The target is an anti-sigma factor antagonist from bacteria, and the sequence shown may be only one domain of it. Proteins of this family bind an anti-sigma factor and so free a sigma factor to direct transcription.

Target sequence: MGAILNTTAFVSDKVQTNGDISVIKVKGYLDATTSEELDSKIDEMLKAKHFNIIVDLHEVEYVSSMGWGVFLSKIRDVRMNDGDLKLARMQPDVYEVYRVLEFELFLKSYDTLAEAIAGFSRNGHAIS

The site combines two helical stretches of the target. One runs from S65 and M66 through G69 and L72 to I75 and R79. The other carries L101, F103, L105 and F106, with E102 in a loop and K108 on a strand close by. The surface is therefore largely greasy, with charged residues at its margins. Every structure and every verdict on binding below comes from computation; nothing has been tested at the bench.

The binder is a nanobody, numbered sequentially along the chain.

Starting design: EVQLVESGGGLVQPGGSLRLSCAASGVSPTARIHGWFRQAPGKGREFVATHSSSEYIDRTNYADSVKGRFTISRDNAGNSVYLQMNSLRAEDTAVYYCLFAERPRGDRERYDVYWGQGTQVTVSS

In its modelled complex, framework residues F37, E46, F47 and W115 cover the first helix, with E46 hydrogen-bonding to S65. H34 in CDR1 and S52 and S53 in CDR2 meet the E102 region, while CDR3 lies over L105, F106, K108 and R79. This design is the first incumbent, and each trial is compared with the incumbent of its moment.

## Trial 1: H34K/R110E

The substitutions H34K in CDR1 and R110E in CDR3 are made together. The pair is predicted to bind worse than the incumbent, which stays in place. In the incumbent, the H34 side chain hydrogen-bonds to the backbone of target L101 and packs against E102, F103 and F106, while R110 lies against target R79, a residue of like charge. The model does not place either new side chain reliably, so no replacement contacts can be read. Lysine's charge may suit the phenylalanines around position 34 poorly, but the two effects cannot be separated.

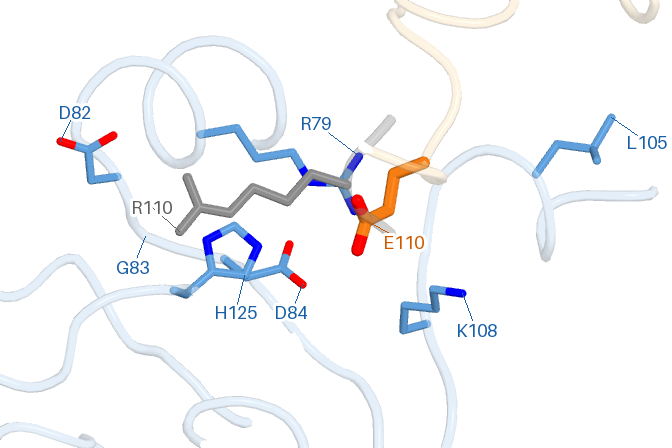
Close-up of R110E, with the old side chain in gray, the new one in orange and target residues including R79, D84 and K108 in blue. These views use one predicted model apiece and draw its polar contacts as dashes; a bond that most other predictions lack is treated as absent in the text.

## Trial 2: P104V

P104V replaces a proline in CDR3. It is predicted to impair binding, and the starting design remains the incumbent. P104 has no steady contact with the target to lose, and the position of V104 is too uncertain to interpret. The contacts do not explain this result. A change in the loop's own shape is possible, since proline is unusually rigid, but that is only an inference.

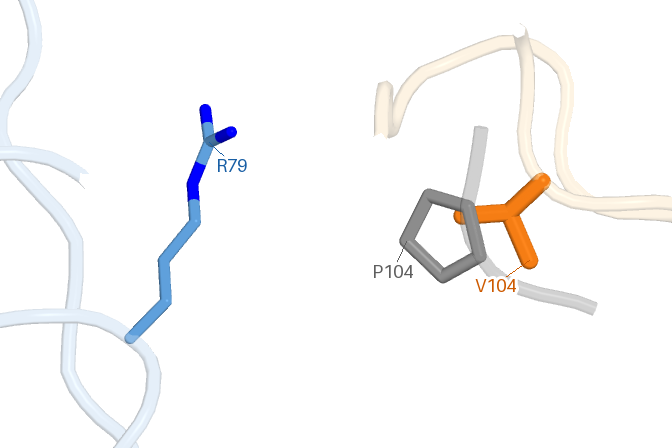
Close-up of P104V beside target residue R79.

## Trial 3: I57P/R59F

Here two CDR2 residues change, I57 to proline and R59 to phenylalanine. Binding is predicted to be worse, and neither substitution is kept. In the incumbent, I57 makes no steady contact and R59 only grazes target V100, so little interface is at stake directly. Neither new residue is modelled dependably. A proline placed in the loop may disturb its shape, but the pair does not show which substitution matters.

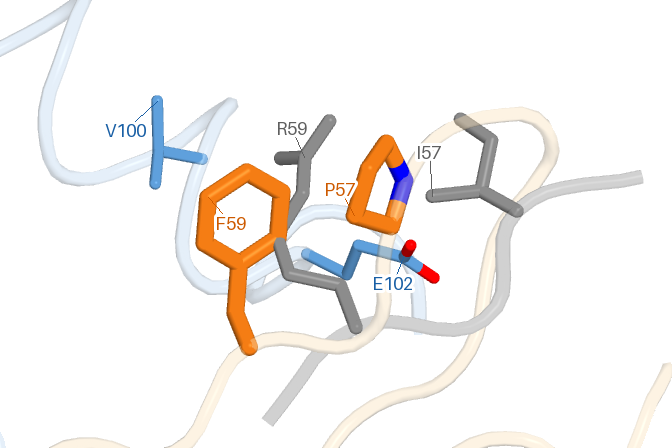
Close-up of R59F and I57P near target residues V100 and E102.

## Trial 4: E109N

E109N removes a negative charge from CDR3. The variant is predicted to bind worse than the incumbent, which is unchanged. E109 packs against target K108, a positively charged strand residue. Asparagine is neutral and slightly shorter, so a weaker attraction to K108 is a reasonable inference. It remains tentative, because the model gives no trustworthy placement for N109.

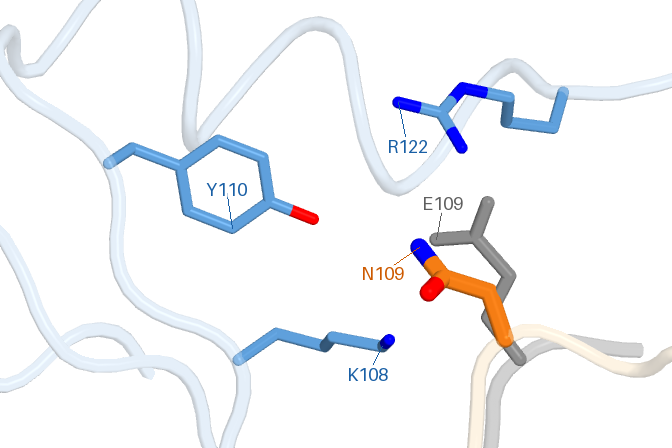
Close-up of E109N, laid onto the earlier design's pose, with target residues K108, Y110 and R122.

## Trial 5: L99P/Y111I

Both substitutions, L99P and Y111I, fall in CDR3. Together they are predicted to impair binding, so the incumbent stands. L99 lightly touches target L72, whereas Y111 packs on L105, F106 and K108. Isoleucine is greasy but lacks an aromatic ring, and losing that ring against F106 may be costly. The proline at position 99 could contribute as well, and with neither new residue clearly placed, the share of each is unknown.

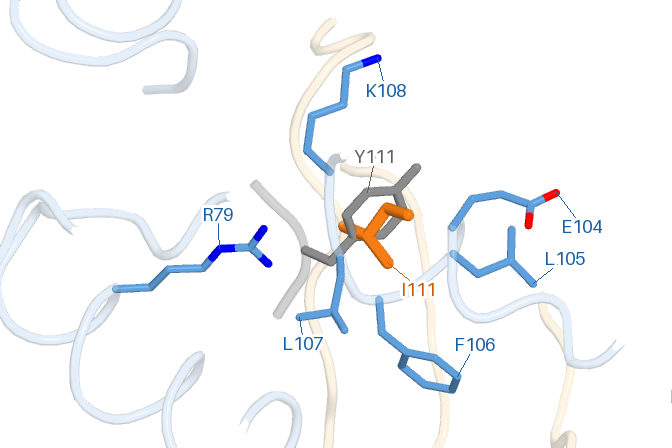
Close-up of Y111I near target residues L105, F106 and K108.

## Trial 6: S54F/L99I

S54F in CDR2 is combined with L99I in CDR3. This double variant is predicted to bind worse, and the starting design is retained. Both original residues sit at the edge of the contact area: S54 brushes target E102, and L99 touches L72. Phenylalanine is much larger than serine and offers nothing polar to E102, which may count against it. The leucine-to-isoleucine swap is milder, but the trial does not isolate it, and the new contacts cannot be read.

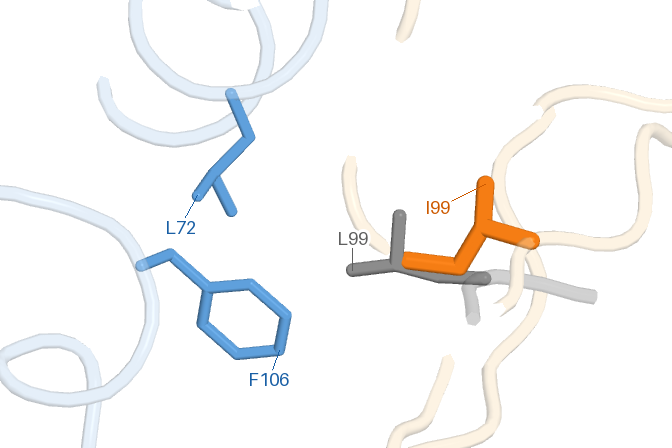
Close-up of L99I beside target residues L72 and F106.

## Trial 7: S52L

S52L places a leucine in CDR2. It is predicted to bind worse than the incumbent, which carries on unaltered. The S52 side chain hydrogen-bonds to target E102. Leucine cannot form such a bond, and a greasy side chain suits a charged glutamate poorly, so the lost bond is the likely reason. The modelled position of L52 is not reliable enough to confirm it.

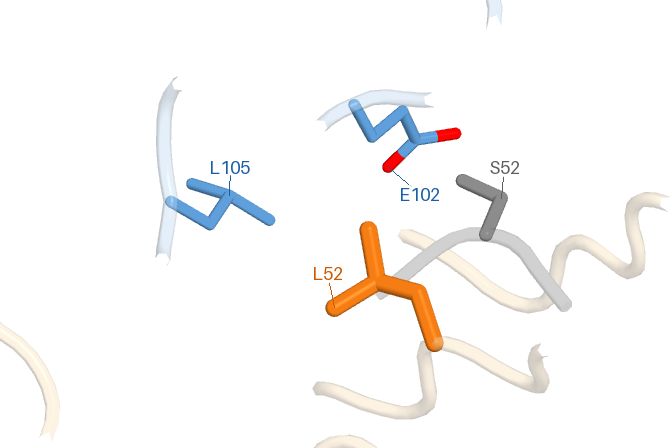
Close-up of S52L near target residues E102 and L105.

## Trial 8: A101D

A101D introduces a negative charge into CDR3. Predicted binding is worse, and the alanine stays in the incumbent. A101 is a small, nonpolar residue packed against target F106. Aspartate is larger and charged, and setting it against an aromatic side chain probably carries a cost. Its own contacts remain unresolved in the model.

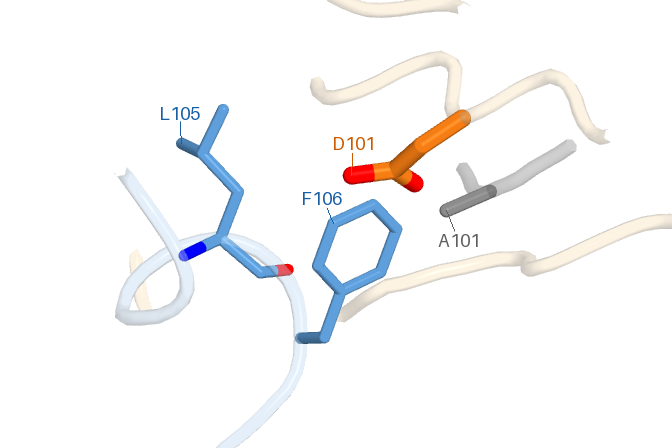
Close-up of A101D beside target residues L105 and F106.

## Trial 9: A101G

A101G trims the same CDR3 position to glycine. It is predicted to improve binding, and the variant becomes the incumbent. Glycine keeps only a slight touch on target F106 where alanine packs. Elsewhere, binder R32 gains a salt bridge with E102 and packs on L105, as does I33. In exchange, H34 loses its hydrogen bond to the L101 backbone and its packing on F106, and E46 loses its bond to S65. One inference is that less bulk beside F106 lets the binder settle differently, with the new contacts outweighing the old.

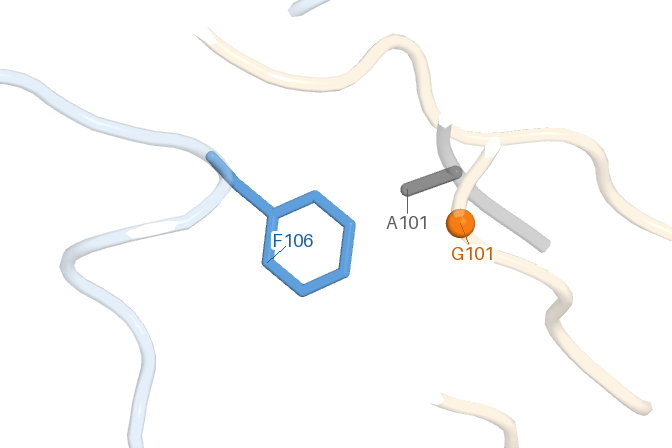
Close-up of A101G beside target residue F106.

## Trial 10: R108H/V113P

Two CDR3 substitutions, R108H and V113P, are added to A101G. The result is predicted to bind better than the incumbent, and both are carried forward. R108 hydrogen-bonds to the backbone of target R79 and G83 but also sits near the like charge of R79; H108 has no steady contact. V113 packs on F106, and P113 packs on I75, R76 and F106. Binder K43 also gains a salt bridge with E36, and E46 regains its bond to S65. Relief from the R108–R79 repulsion and the broader packing of P113 are both plausible reasons, but the pair does not divide the credit.

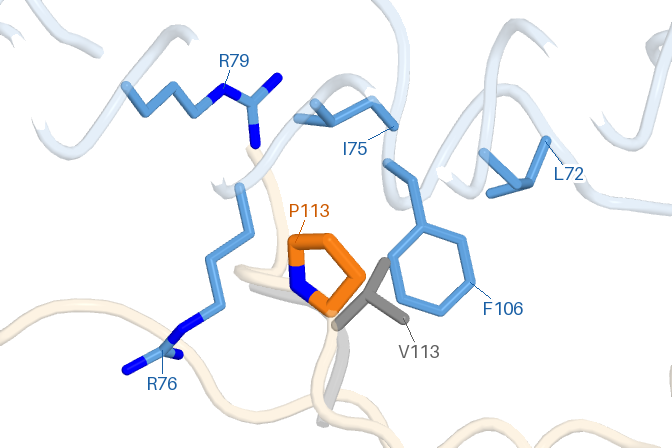
Close-up of V113P near target residues I75, R76 and F106.

## Trial 11: R110L

R110L exchanges a charged CDR3 side chain for a greasy one. It is predicted to bind better, and the leucine joins A101G, R108H and V113P in the new incumbent. R110 forms a salt bridge with target D84 but also packs against the like-charged R79. L110 gives up the salt bridge and packs on F106 and L107 instead, while P113 loses its packing on R76. The likely gain is nonpolar contact with a nonpolar patch.

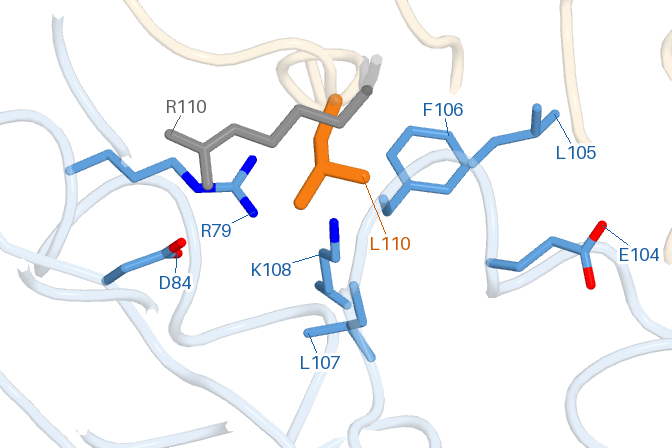
Close-up of R110L near target residues R79, D84, F106 and L107.

## Trial 12: L99Y/L110G

L99Y and L110G are tried together in CDR3. The pair is predicted to bind far worse than the incumbent, which keeps both leucines. L99 packs on target L72 and F106, but Y99 reaches only F106. L110 packs on F106 and L107, while G110 merely grazes its surroundings. H34 also loses its bond to the L101 backbone and its packing on E102 and F106. New packing by I33 and K43 evidently does not compensate. Loss of the greasy side chain at 110 is a likely factor, though L99Y may share in the damage.

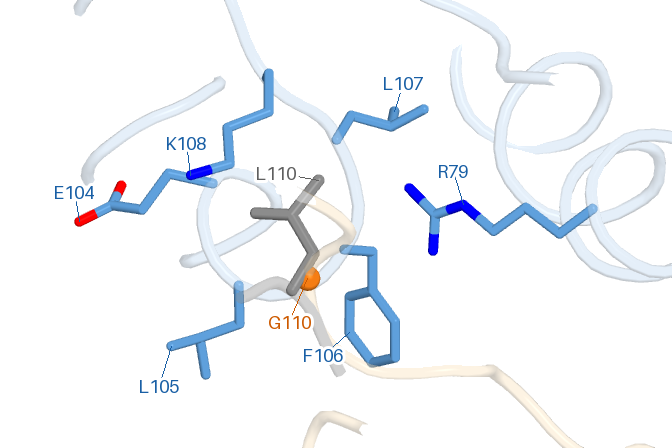
Close-up of L110G near target residues R79, F106 and L107.

## Trial 13: R59M/D107E

R59M in CDR2 is paired with D107E in CDR3. Binding is predicted to be worse, and neither substitution is adopted. M59 actually packs on target V100, which R59 only grazes, and E107 lightly meets H125, where D107 has no steady contact. The listed contacts therefore increase while predicted binding falls, and they do not explain the result.

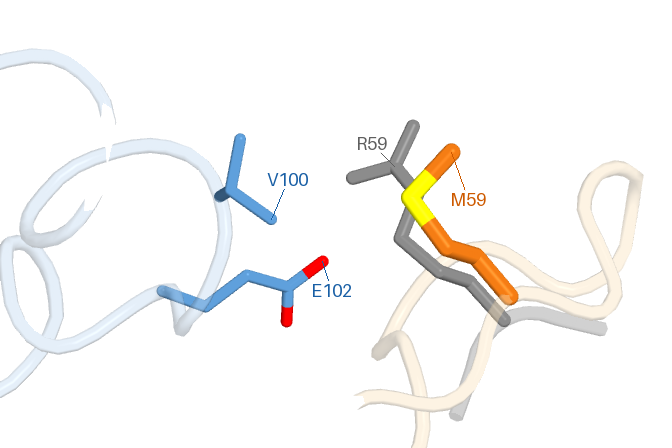
Close-up of R59M near target residues V100 and E102.

## Trial 14: R59Q/D112E

This trial combines R59Q in CDR2 with D112E in CDR3. The variant is predicted to bind about as well as the incumbent, which is kept. Q59 grazes target V100 just as arginine does, and E112 keeps the same light touch on R79 and F106 as D112. The aspartate and glutamate also share a charge, so little change is unsurprising.

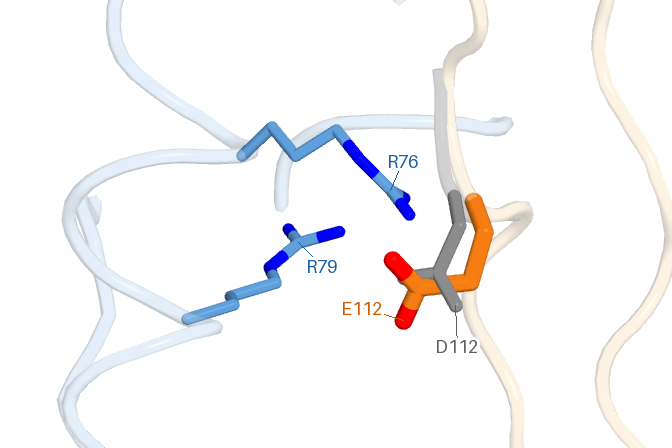
Close-up of D112E beside target residues R76 and R79.

## Trial 15: H34M/Y56S

H34M in CDR1 and Y56S in CDR2 are introduced together. They are predicted to improve binding, and both enter the incumbent alongside the four earlier substitutions. H34 gives up its bond to the L101 backbone and its packing on E102, F103 and F106, and M34 has no steady contact in return. F37 also loses packing on F103. Meanwhile, I33 now packs on L105 and F106, and the N61 side chain hydrogen-bonds to the V100 backbone. Position 56 has no steady contact before or after. The gains nearby may outweigh the loss at 34, but the contacts do not settle which substitution is responsible.

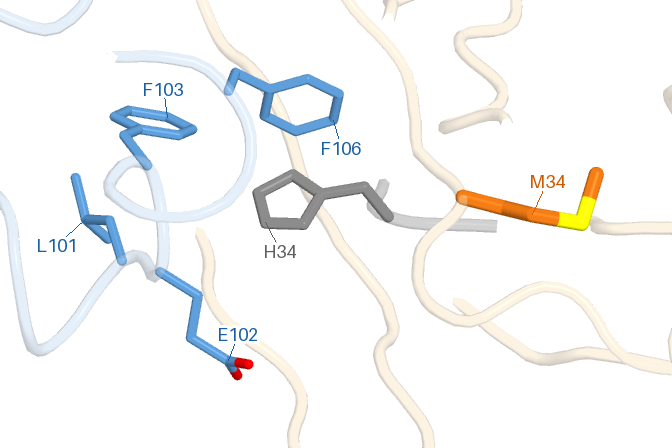
Close-up of H34M near target residues L101, E102, F103 and F106.

## Trial 16: R32E/Y111E

Two glutamates are introduced, R32E in CDR1 and Y111E in CDR3. Together they are predicted to impair binding, so the incumbent holds. R32 forms a salt bridge with target E102 and packs on L105; E32 has no steady contact. E111 keeps the backbone hydrogen bonds to R79 and L105 and the packing on L105, but loses F106. Reversing the charge opposite E102 is a probable cost, and losing the aromatic ring is another.

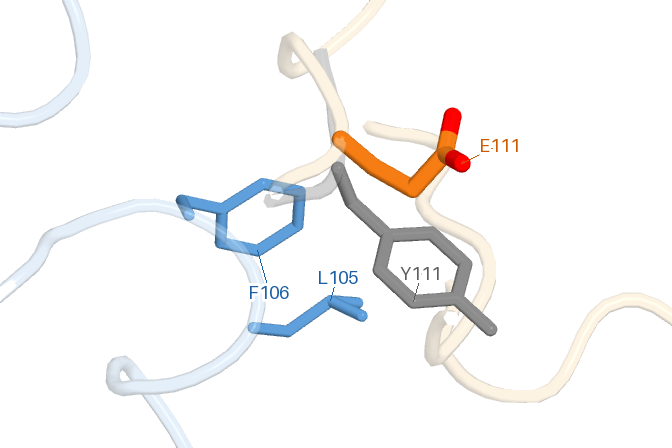
Close-up of Y111E beside target residues L105 and F106.

## Trial 17: Y111F

Y111F removes only the tyrosine's hydroxyl group. Predicted binding is about the same as the incumbent's, and the tyrosine stays. F111 retains every listed contact: the backbone bonds to target R79 and L105, and the packing on L105 and F106. The hydroxyl apparently adds little here, whereas the ring is preserved.

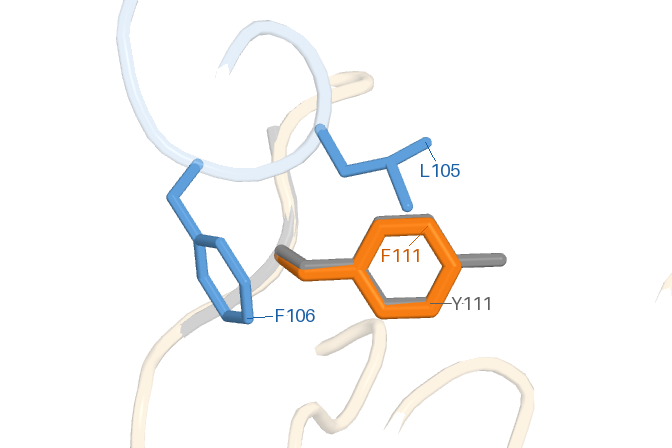
Close-up of Y111F beside target residues L105 and F106.

## Trial 18: R105D/Y111F

R105D joins Y111F, both in CDR3. The double variant is predicted to bind about as well as the incumbent, which again remains. R105 only skims target R79, and D105 has no steady contact, so little is lost there. F111 again keeps all the contacts of Y111, and binder K43 now packs on E36. Nothing in these contacts points to a clear gain or loss.

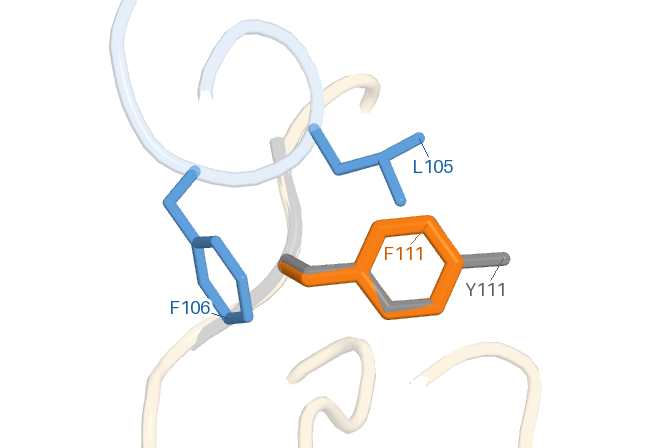
Close-up of Y111F, from the variant that also carries R105D, beside target residues L105 and F106.

## Final design

The overall best is the design from trial 15, which combines A101G, R108H, V113P, R110L, H34M and Y56S. It is predicted to bind far better than the starting design, although whether it binds in reality is unknown.

Final design: EVQLVESGGGLVQPGGSLRLSCAASGVSPTARIMGWFRQAPGKGREFVATHSSSESIDRTNYADSVKGRFTISRDNAGNSVYLQMNSLRAEDTAVYYCLFGERPRGDHELYDPYWGQGTQVTVSS

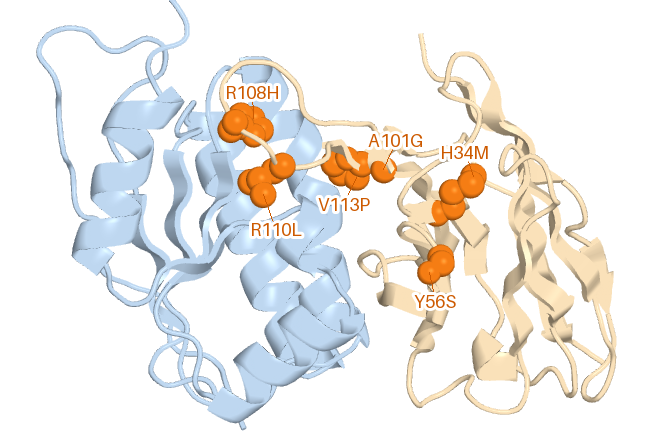
The whole final complex, with the target in pale blue, the binder in pale orange and the side chains that differ from the start as orange spheres.

## What this target wants from a binder

The predictions favor a greasy center with polar contacts around it. Framework residues F37, F47 and W115 cover the first helix, and E46 adds a hydrogen bond to S65. These positions are never varied, so their importance is inferred from contacts alone.

Against L105 and F106, position 111 favors an aromatic ring: phenylalanine serves about as well as tyrosine, while isoleucine and glutamate appear only in weaker pairs. Position 110 favors leucine, which is isolated as an improvement over arginine; glutamate and glycine there fare worse, but alongside other changes. Position 101 favors glycine over alanine and disfavors aspartate. At 99, leucine is the safest choice, since proline, isoleucine and tyrosine all occur in weaker variants, though never alone. Proline at 113 and methionine at 34 belong to improved pairs, so their separate value is unproven.

Near E102, the predictions favor a positive charge at position 32 and a small hydrogen-bonding residue at 52, where leucine is unfavorable. Near K108, the negative charge of E109 is preferred to asparagine. Around R79, crowding positive charge seems unhelpful, while D112 forms a salt bridge with it in the final model.

The main things to avoid are charge against F106, negative charge facing E102, and the loss of greasy or aromatic side chains over L105 and F106. Contacts are not a complete guide, however: P104V is predicted to be harmful without a contact to lose, and R59M/D107E is predicted to be harmful despite gaining some.